The target was a TraR/DksA family transcriptional regulator from Bacteroidota. Its site was a largely helical surface, with hydrophobic patches bordered by charged side chains, many of them positive.

The target sequence was: MKKTTDEIRLKVVAEIEKTEKTITKLEELSKPVTSTDAIGHVSRMNSINNDTVLAIPLNNAKIKLASLNKVMAQIGTDDFGKCLKCHKPIALGRILFRPQSLLCIKCAK

The starting binder, a three-helix miniprotein of 69 residues, was: NESIEEYEDILRELKNDPDGDLGIYRRAIKILEKQGKGNKKKIKFFEEQIKDDEKKIEELKKYYKEKAQ

Predicted structure:
Amino acid sequence: MKKTTDEIRLKVVAEIEKTEKTITKLEELSKPVTSTDAIGHVSRMNSINNDTVLAIPLNNAKIKLASLNKVMAQIGTDDFGKCLKCHKPIALGRILFRPQSLLCIKCAK
Amino acid sequence: NESIEEYEDILRELKNDPDGDLGIYRRAIKILEKQGKGNKKKIKFFEEQIKDDEKKIEELKKYYKEKAQ
Repeated sequence: MKKTTDEIRLKVVAEIEKTEKTITKLEELSKPVTSTDAIGHVSRMNSINNDTVLAIPLNNAKIKLASLNKVMAQIGTDDFGKCLKCHKPIALGRILFRPQSLLCIKCAK
Repeated sequence: NESIEEYEDILRELKNDPDGDLGIYRRAIKILEKQGKGNKKKIKFFEEQIKDDEKKIEELKKYYKEKAQ
């Protein structure tokens, strides 16, 4: 149990760091690439456009980070590794490979 | 077999959920390619994410292969 918990903690920490870097990179890529012209507002409007290509993965990464932070707060408590909905254990492989998981696979569907 | 079903469920979440990891990245690349020049850095970012997720899939396969033994 303690050795497995330490392995999970390392996975969660690594995934938080990766997700934070992903958010930073996506925000950097979403910045305006067009210089402000004489009108100013036209270039800014084009840069803030509805480019869902970056917006969807950015939003998903932010949601993932929030879930990871919740998991991190549960490590070491009696609630760790239990589905938030049904309270049954979440499969270890699911925790290791999707450490942001707060629901078991049945409840997540 | 519980291990095979568990593996398949995790794999499905990694590959086929349009709001998941790989599906979103592949769709993003298709859209960026249709938009033309100026998207090389964005496309490279998503290609790197796909490579990272493919590596995770290989690690998942190894984990369940070892668990079955």

All structures and outcomes here were computed rather than measured, so real binding may differ.

At the outset, the binder's first helix lay against target R94, R98 and I105, and its second against target V53, I56 and P57. Its third ran from target L29 to target F97. Each candidate was made from, and compared with, the best binder so far, called the parent.

The first candidate combined I31→V, F46→T and Y64→A, and the modelled interaction stayed about the same. Valine still touched target V53, while threonine gave up most of the third-helix ring's packing on target V53, L54 and P57. Binder Y25 moved against target P57, perhaps compensating. The starting design remained the parent.

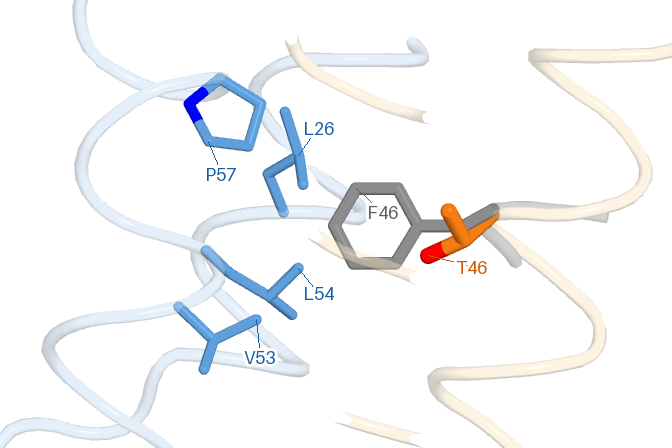
F46→T is shown with target L26, V53, L54 and P57, with the old side chain gray, the new one orange and target residues blue. Throughout, dashed lines are the polar contacts of just the one model drawn; only those that persist from model to model count as bonds in the text.

With K41→Y, F46→Y and Y63→F, the modelled interaction got weaker. All lay in the third helix. Binder Y46 hydrogen-bonded to the backbone of target V53 but left L54 and P57, Y41 found no steady partner, and F63 added target L92. These contacts singled out no cause.

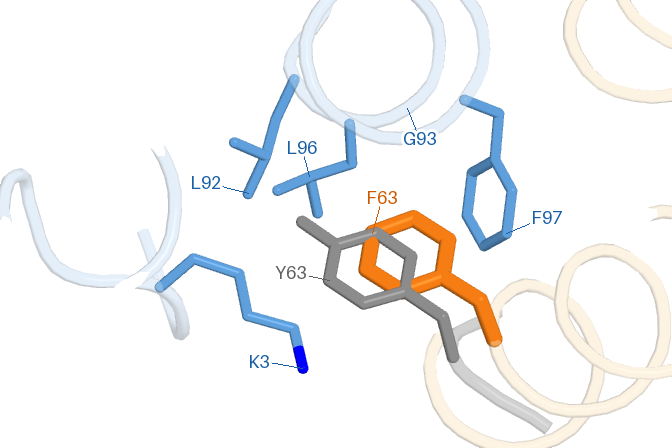
Y63→F is shown with target L92, G93, L96 and F97.

D19→N and L32→F left predicted binding essentially unchanged and were not kept. The binder's loop position 19 only grazed target N60 either way. In the second helix, phenylalanine reached target L54 as well as V53, without evident benefit.

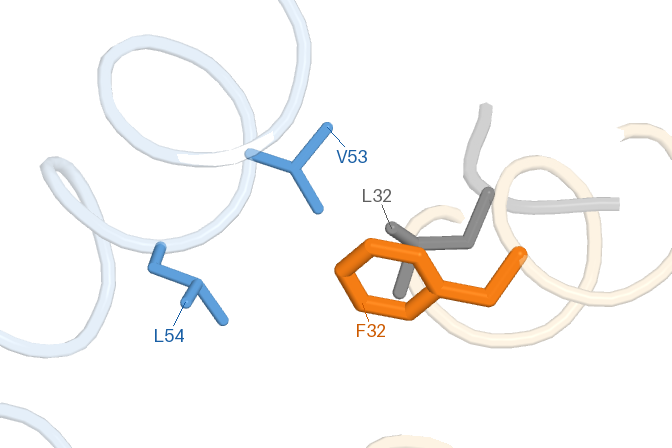
L32→F is shown beside target V53 and L54.

A candidate carrying D21→Y, I24→W and F45→S was expected to be a far weaker binder. The new second-helix rings reached target K64 and V53, and the binder shifted. Serine hydrogen-bonded to target K25 but no longer covered L26 and L29. Added bulk and lost hydrophobic cover may both have contributed.

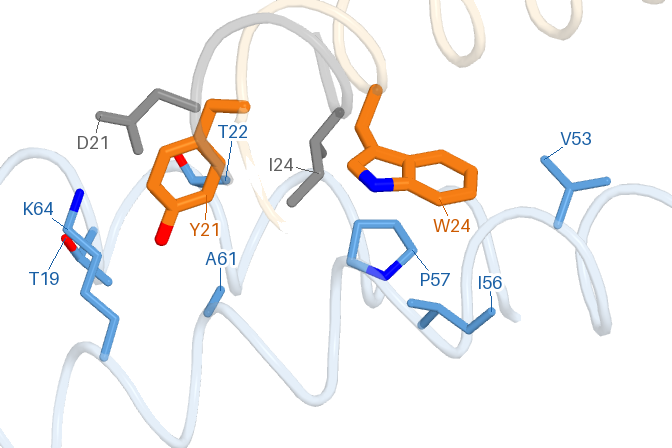
I24→W and D21→Y are shown with target V53, I56, P57 and K64, the old binder laid onto the new pose.

After I31→V, K42→Y and L60→W, the modelled interaction weakened. In the third helix, tyrosine left target L54 and hydrogen-bonded to E28, while tryptophan reached target G93. The binder moved, and its first helix lost packing on target A91 and G93, possibly the price of larger rings.

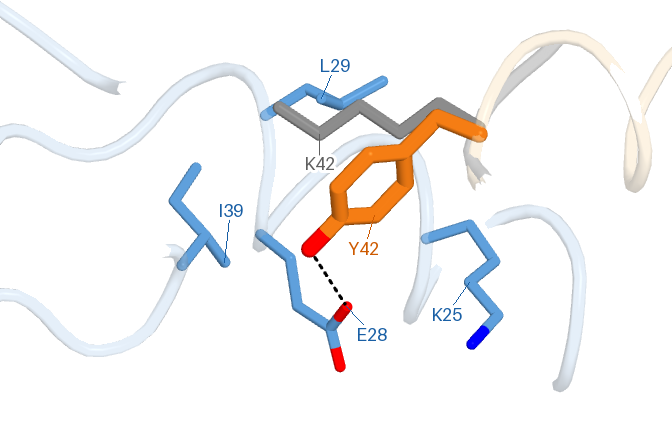
K42→Y is shown with target K25, E28 and L29, the old binder laid onto the new pose.

D52→P with Y64→K made the modelled interaction much weaker. Both positions lost their glancing contacts, and binder K56 lost its salt bridge to target E15. Proline cannot donate a backbone hydrogen bond, so it may have distorted the middle of the third helix.

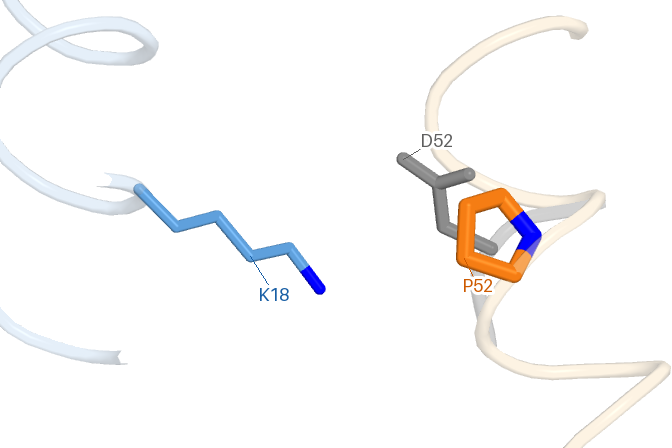
D52→P is shown near target K18.

For E59→A and L60→I, predicted binding held level, and the parent stayed. Alanine only brushed target F97, which glutamate had rested against, while isoleucine preserved leucine's contact with that ring. The glutamate therefore seemed dispensable.

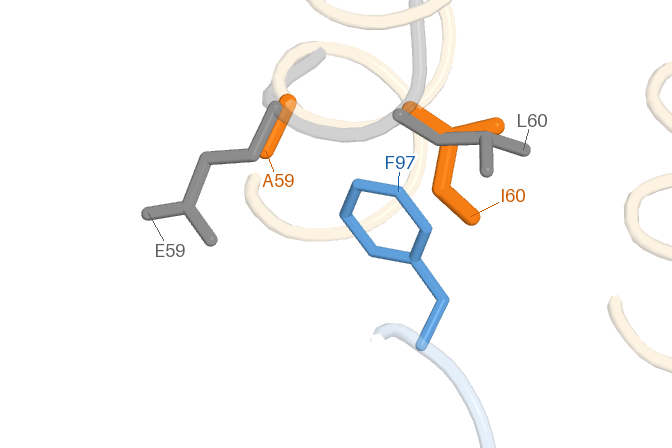
L60→I and E59→A are shown beside target F97.

With I10→L, F45→L and E59→P, the modelled interaction got stronger. In the first helix, L10 lay against target R94 and R98 instead of G93 and R94. In the third, L45 still covered target K25, L26 and L29, P59 met target F97, and binder Q49 gained a hydrogen bond to target T22. Proline's nonpolar ring can suit an aromatic neighbour, though this candidate did not isolate its effect. All three changes passed into the new parent.

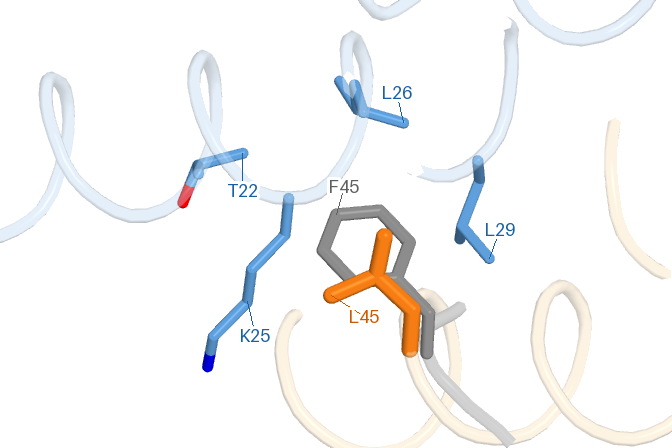
F45→L is shown with target T22, K25, L26 and L29.

E6→D and R12→Q gave what was expected to be a much weaker binder. Both first-helix positions ended up without steady partners: aspartate lost a faint touch on target A91, and glutamine removed a positive charge near target K109. Relieving that repulsion might have been expected to help, so the local contacts did not explain the drop.

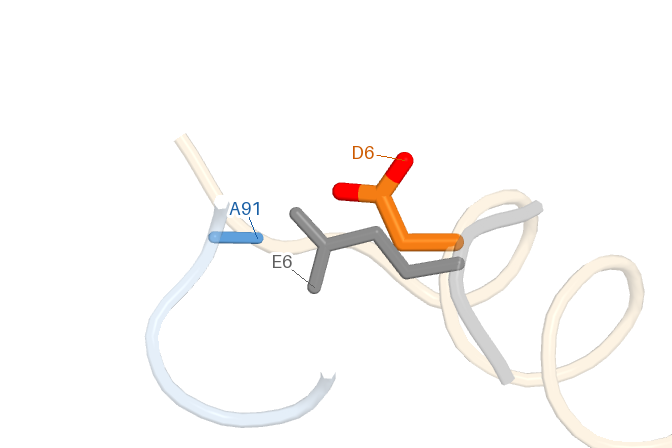
E6→D is shown near target A91.

The modelled interaction weakened under L10→Q, K42→E and K56→T. Glutamine lost target R98, while glutamate kept the old packing and added a hydrogen bond to target N50. Threonine gave up the salt bridge to target E15, which may have mattered more than escaping the target's nearby lysines.

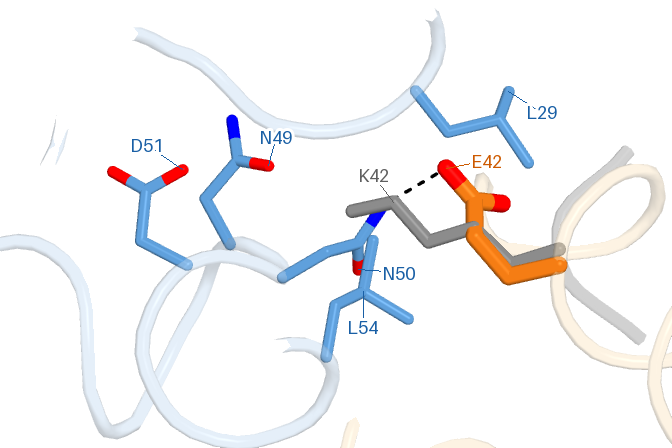
K42→E is shown with target L29, N50 and L54.

R12→Y and E13→Y also produced a weaker modelled interaction. Binder E13 had formed salt bridges with target R94 and R98. Its replacement still leaned on R98 and hydrogen-bonded to target Q100, while Y12 had no lasting contact. A neutral ring was probably a poor substitute for an acid between arginines.

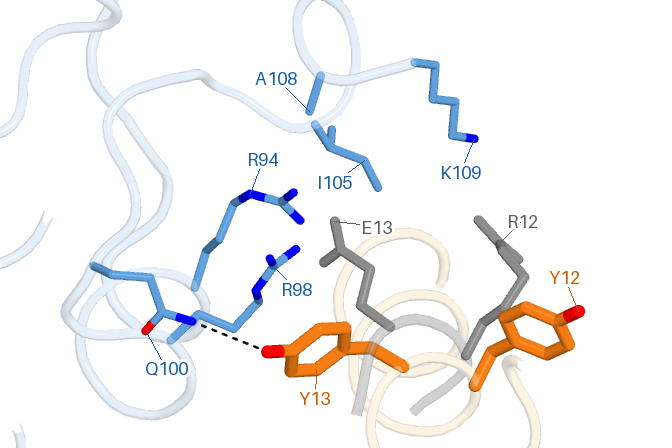
E13→Y and R12→Y are shown with target R94, R98, Q100 and K109.

The candidate with L10→W and L14→Q was expected to be a weaker binder. Tryptophan spread across target F97, R98, I105 and A108, while glutamine lost target R98. The binder shifted and its E13 lost the salt bridge to target R94, suggesting that the big ring fitted only by displacing the first helix.

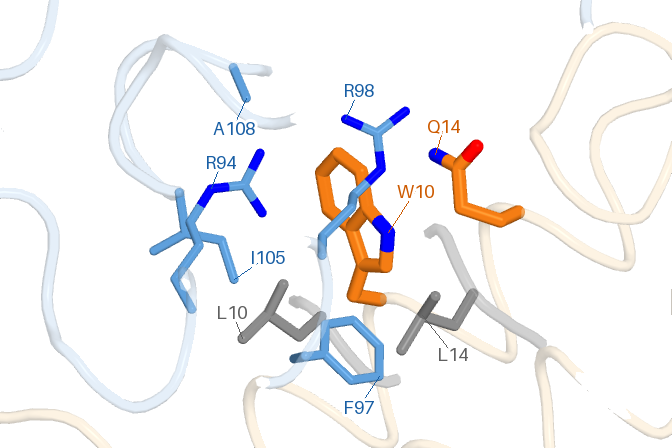
L10→W and L14→Q are shown with target R94, F97, R98 and I105, the old binder laid onto the new pose.

D21→L, A28→L and L45→K weakened the modelled interaction greatly. The binder could not be placed reliably, so its new contacts were unknown. In the parent, D21 had paired with target R98, A28 had sat near target V53 and P57, and L45 had covered target K25, L26 and L29. Lost charge pairing, crowding and a lysine facing leucines were all plausible causes.

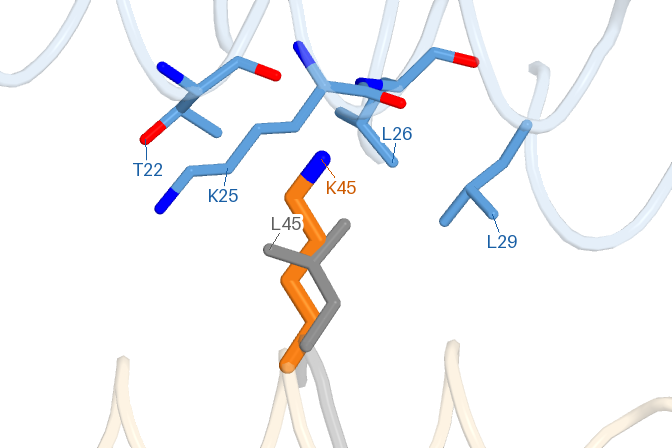
L45→K is shown with target T22, K25, L26 and L29, the variant laid onto the parent's pose.

With Y25→M, A28→L and K42→R, the modelled interaction got weaker. Arginine added hydrogen bonds to target N50 and the L29 backbone, while methionine had no steady partner. Leucine settled on target P57 as binder I24 lost target P57 and N60, so extra bulk may have nudged the second helix aside.

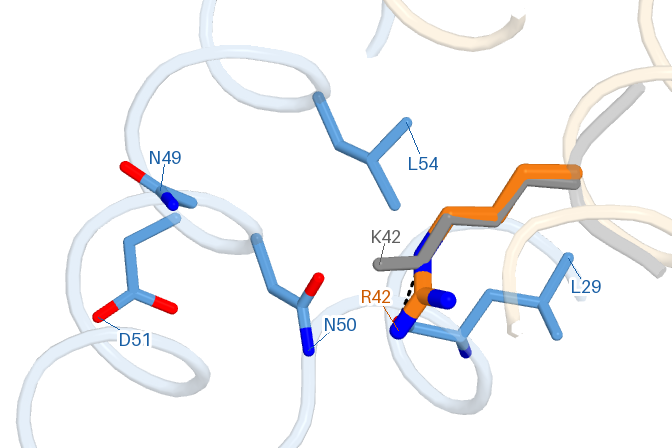
K42→R is shown with target L29, N50 and L54.

L10→I and K56→Q were expected to make a weaker binder. Isoleucine exchanged target R98 for G93 and kept R94. Glutamine, like threonine before it, lost the salt bridge to target E15, again suggesting that this lysine was useful.

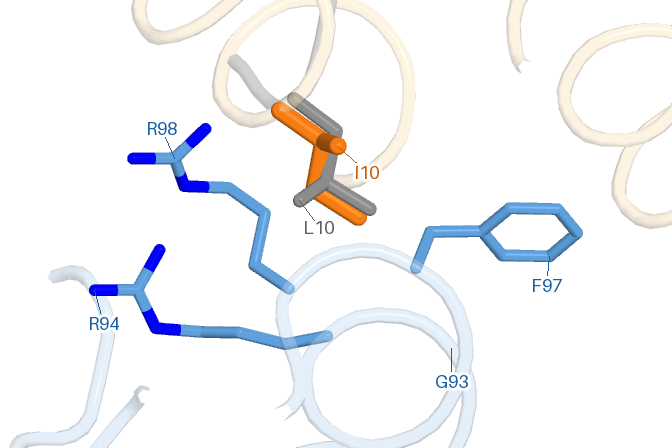
L10→I is shown with target G93, R94, F97 and R98.

Following D9→I, R12→Q and L32→I, the modelled interaction became far weaker. Binder position 9 kept target I105 but lost its salt bridge to K109, and position 32 stayed on target V53. The missing acid was one suspect. R12→Q was another, having now accompanied two large drops for no clear structural reason.

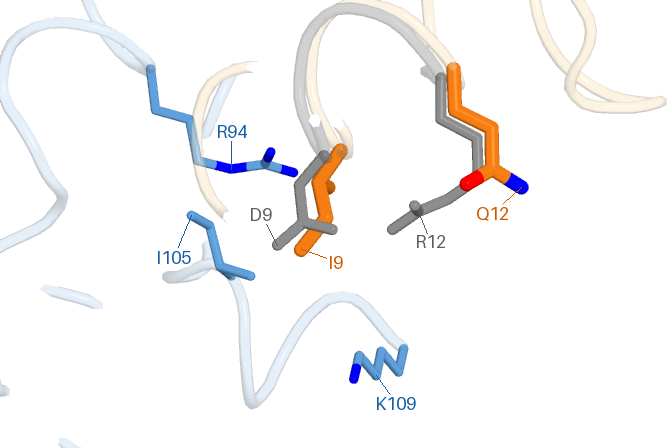
D9→I and R12→Q are shown with target R94, I105 and K109.

L45→W together with P59→W weakened the modelled interaction. The rings kept the old contacts and added target T22 and L96, respectively. However, binder L10, L14 and D21 all lost hold of target R98, so local gains may have come at the expense of the wider fit.

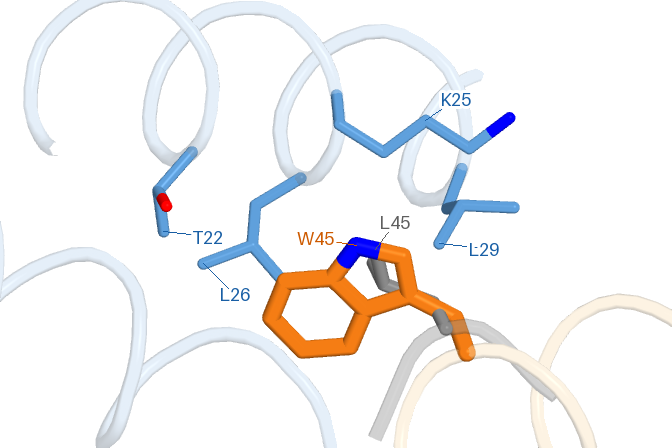
L45→W is shown with target T22, K25, L26 and L29.

D21→E, F46→L and Y63→W made little difference to predicted binding and were not carried forward. The acid switched its salt bridge from target R98 to K64. Leucine only skimmed target L26, L54 and P57, where phenylalanine had packed, and tryptophan added target L92. Gains and losses may have balanced.

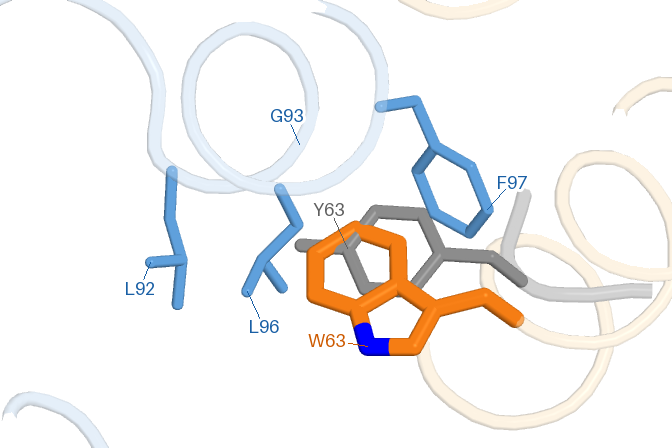
Y63→W is shown with target L92, G93, L96 and F97.

The candidate with L10→I and L45→F was expected to be a stronger binder, and became the parent. Isoleucine returned to target G93 and R94, and phenylalanine covered target T22 as well as K25, L26 and L29. Binder Q49 lost target T22, while binder D21 traded target R98 for a hydrogen bond to N60 and a salt bridge to K64. Fuller packing may have helped, but neither change could be credited alone.

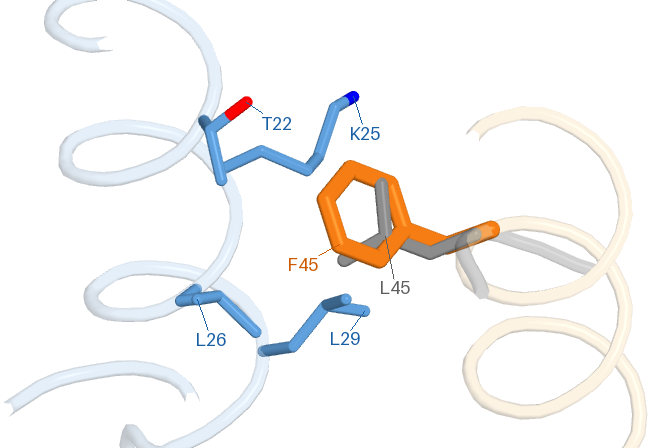
L45→F is shown with target T22, K25, L26 and L29.

That candidate was the best overall, with the sequence: NESIEEYEDILRELKNDPDGDLGIYRRAIKILEKQGKGNKKKIKFFEEQIKDDEKKIEPLKKYYKEKAQ

Its interface was confidently modelled, and it was expected to be a stronger binder than the start. Because positions 10 and 45 had reverted, E59→P was the only net change, which isolated it as the source of the predicted gain. Both glutamate and proline touched target F97, so better nonpolar packing or a subtly reshaped helix remained only possible explanations.

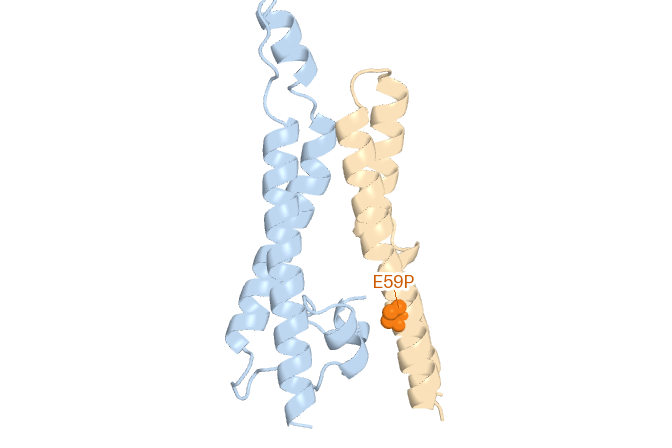
The whole final complex is shown, with the target pale blue, the binder pale orange and the side chain that differs from the start as orange spheres.

Taken together, the predictions favored well-sized hydrophobic side chains on each patch: binder F45 over target L26 and L29, binder I24, I31, L32 and F46 around target V53 to P57, and binder P59, L60 and an aromatic residue at 63 around target F97. Binder I10 suited target G93 and R94, while position 46 tolerated smaller residues.

Around those patches, they favored complementary charges: binder E13 against target R94 and R98, an acid at binder 21 near target K64, and binder K56 against target E15. They also favored keeping binder R12 and K42, although these lessons all came from combined changes. What the predictions tended to disfavor was a polar residue at binder 45, proline at 52, and added bulk that won local contacts while unsettling the rest of the interface.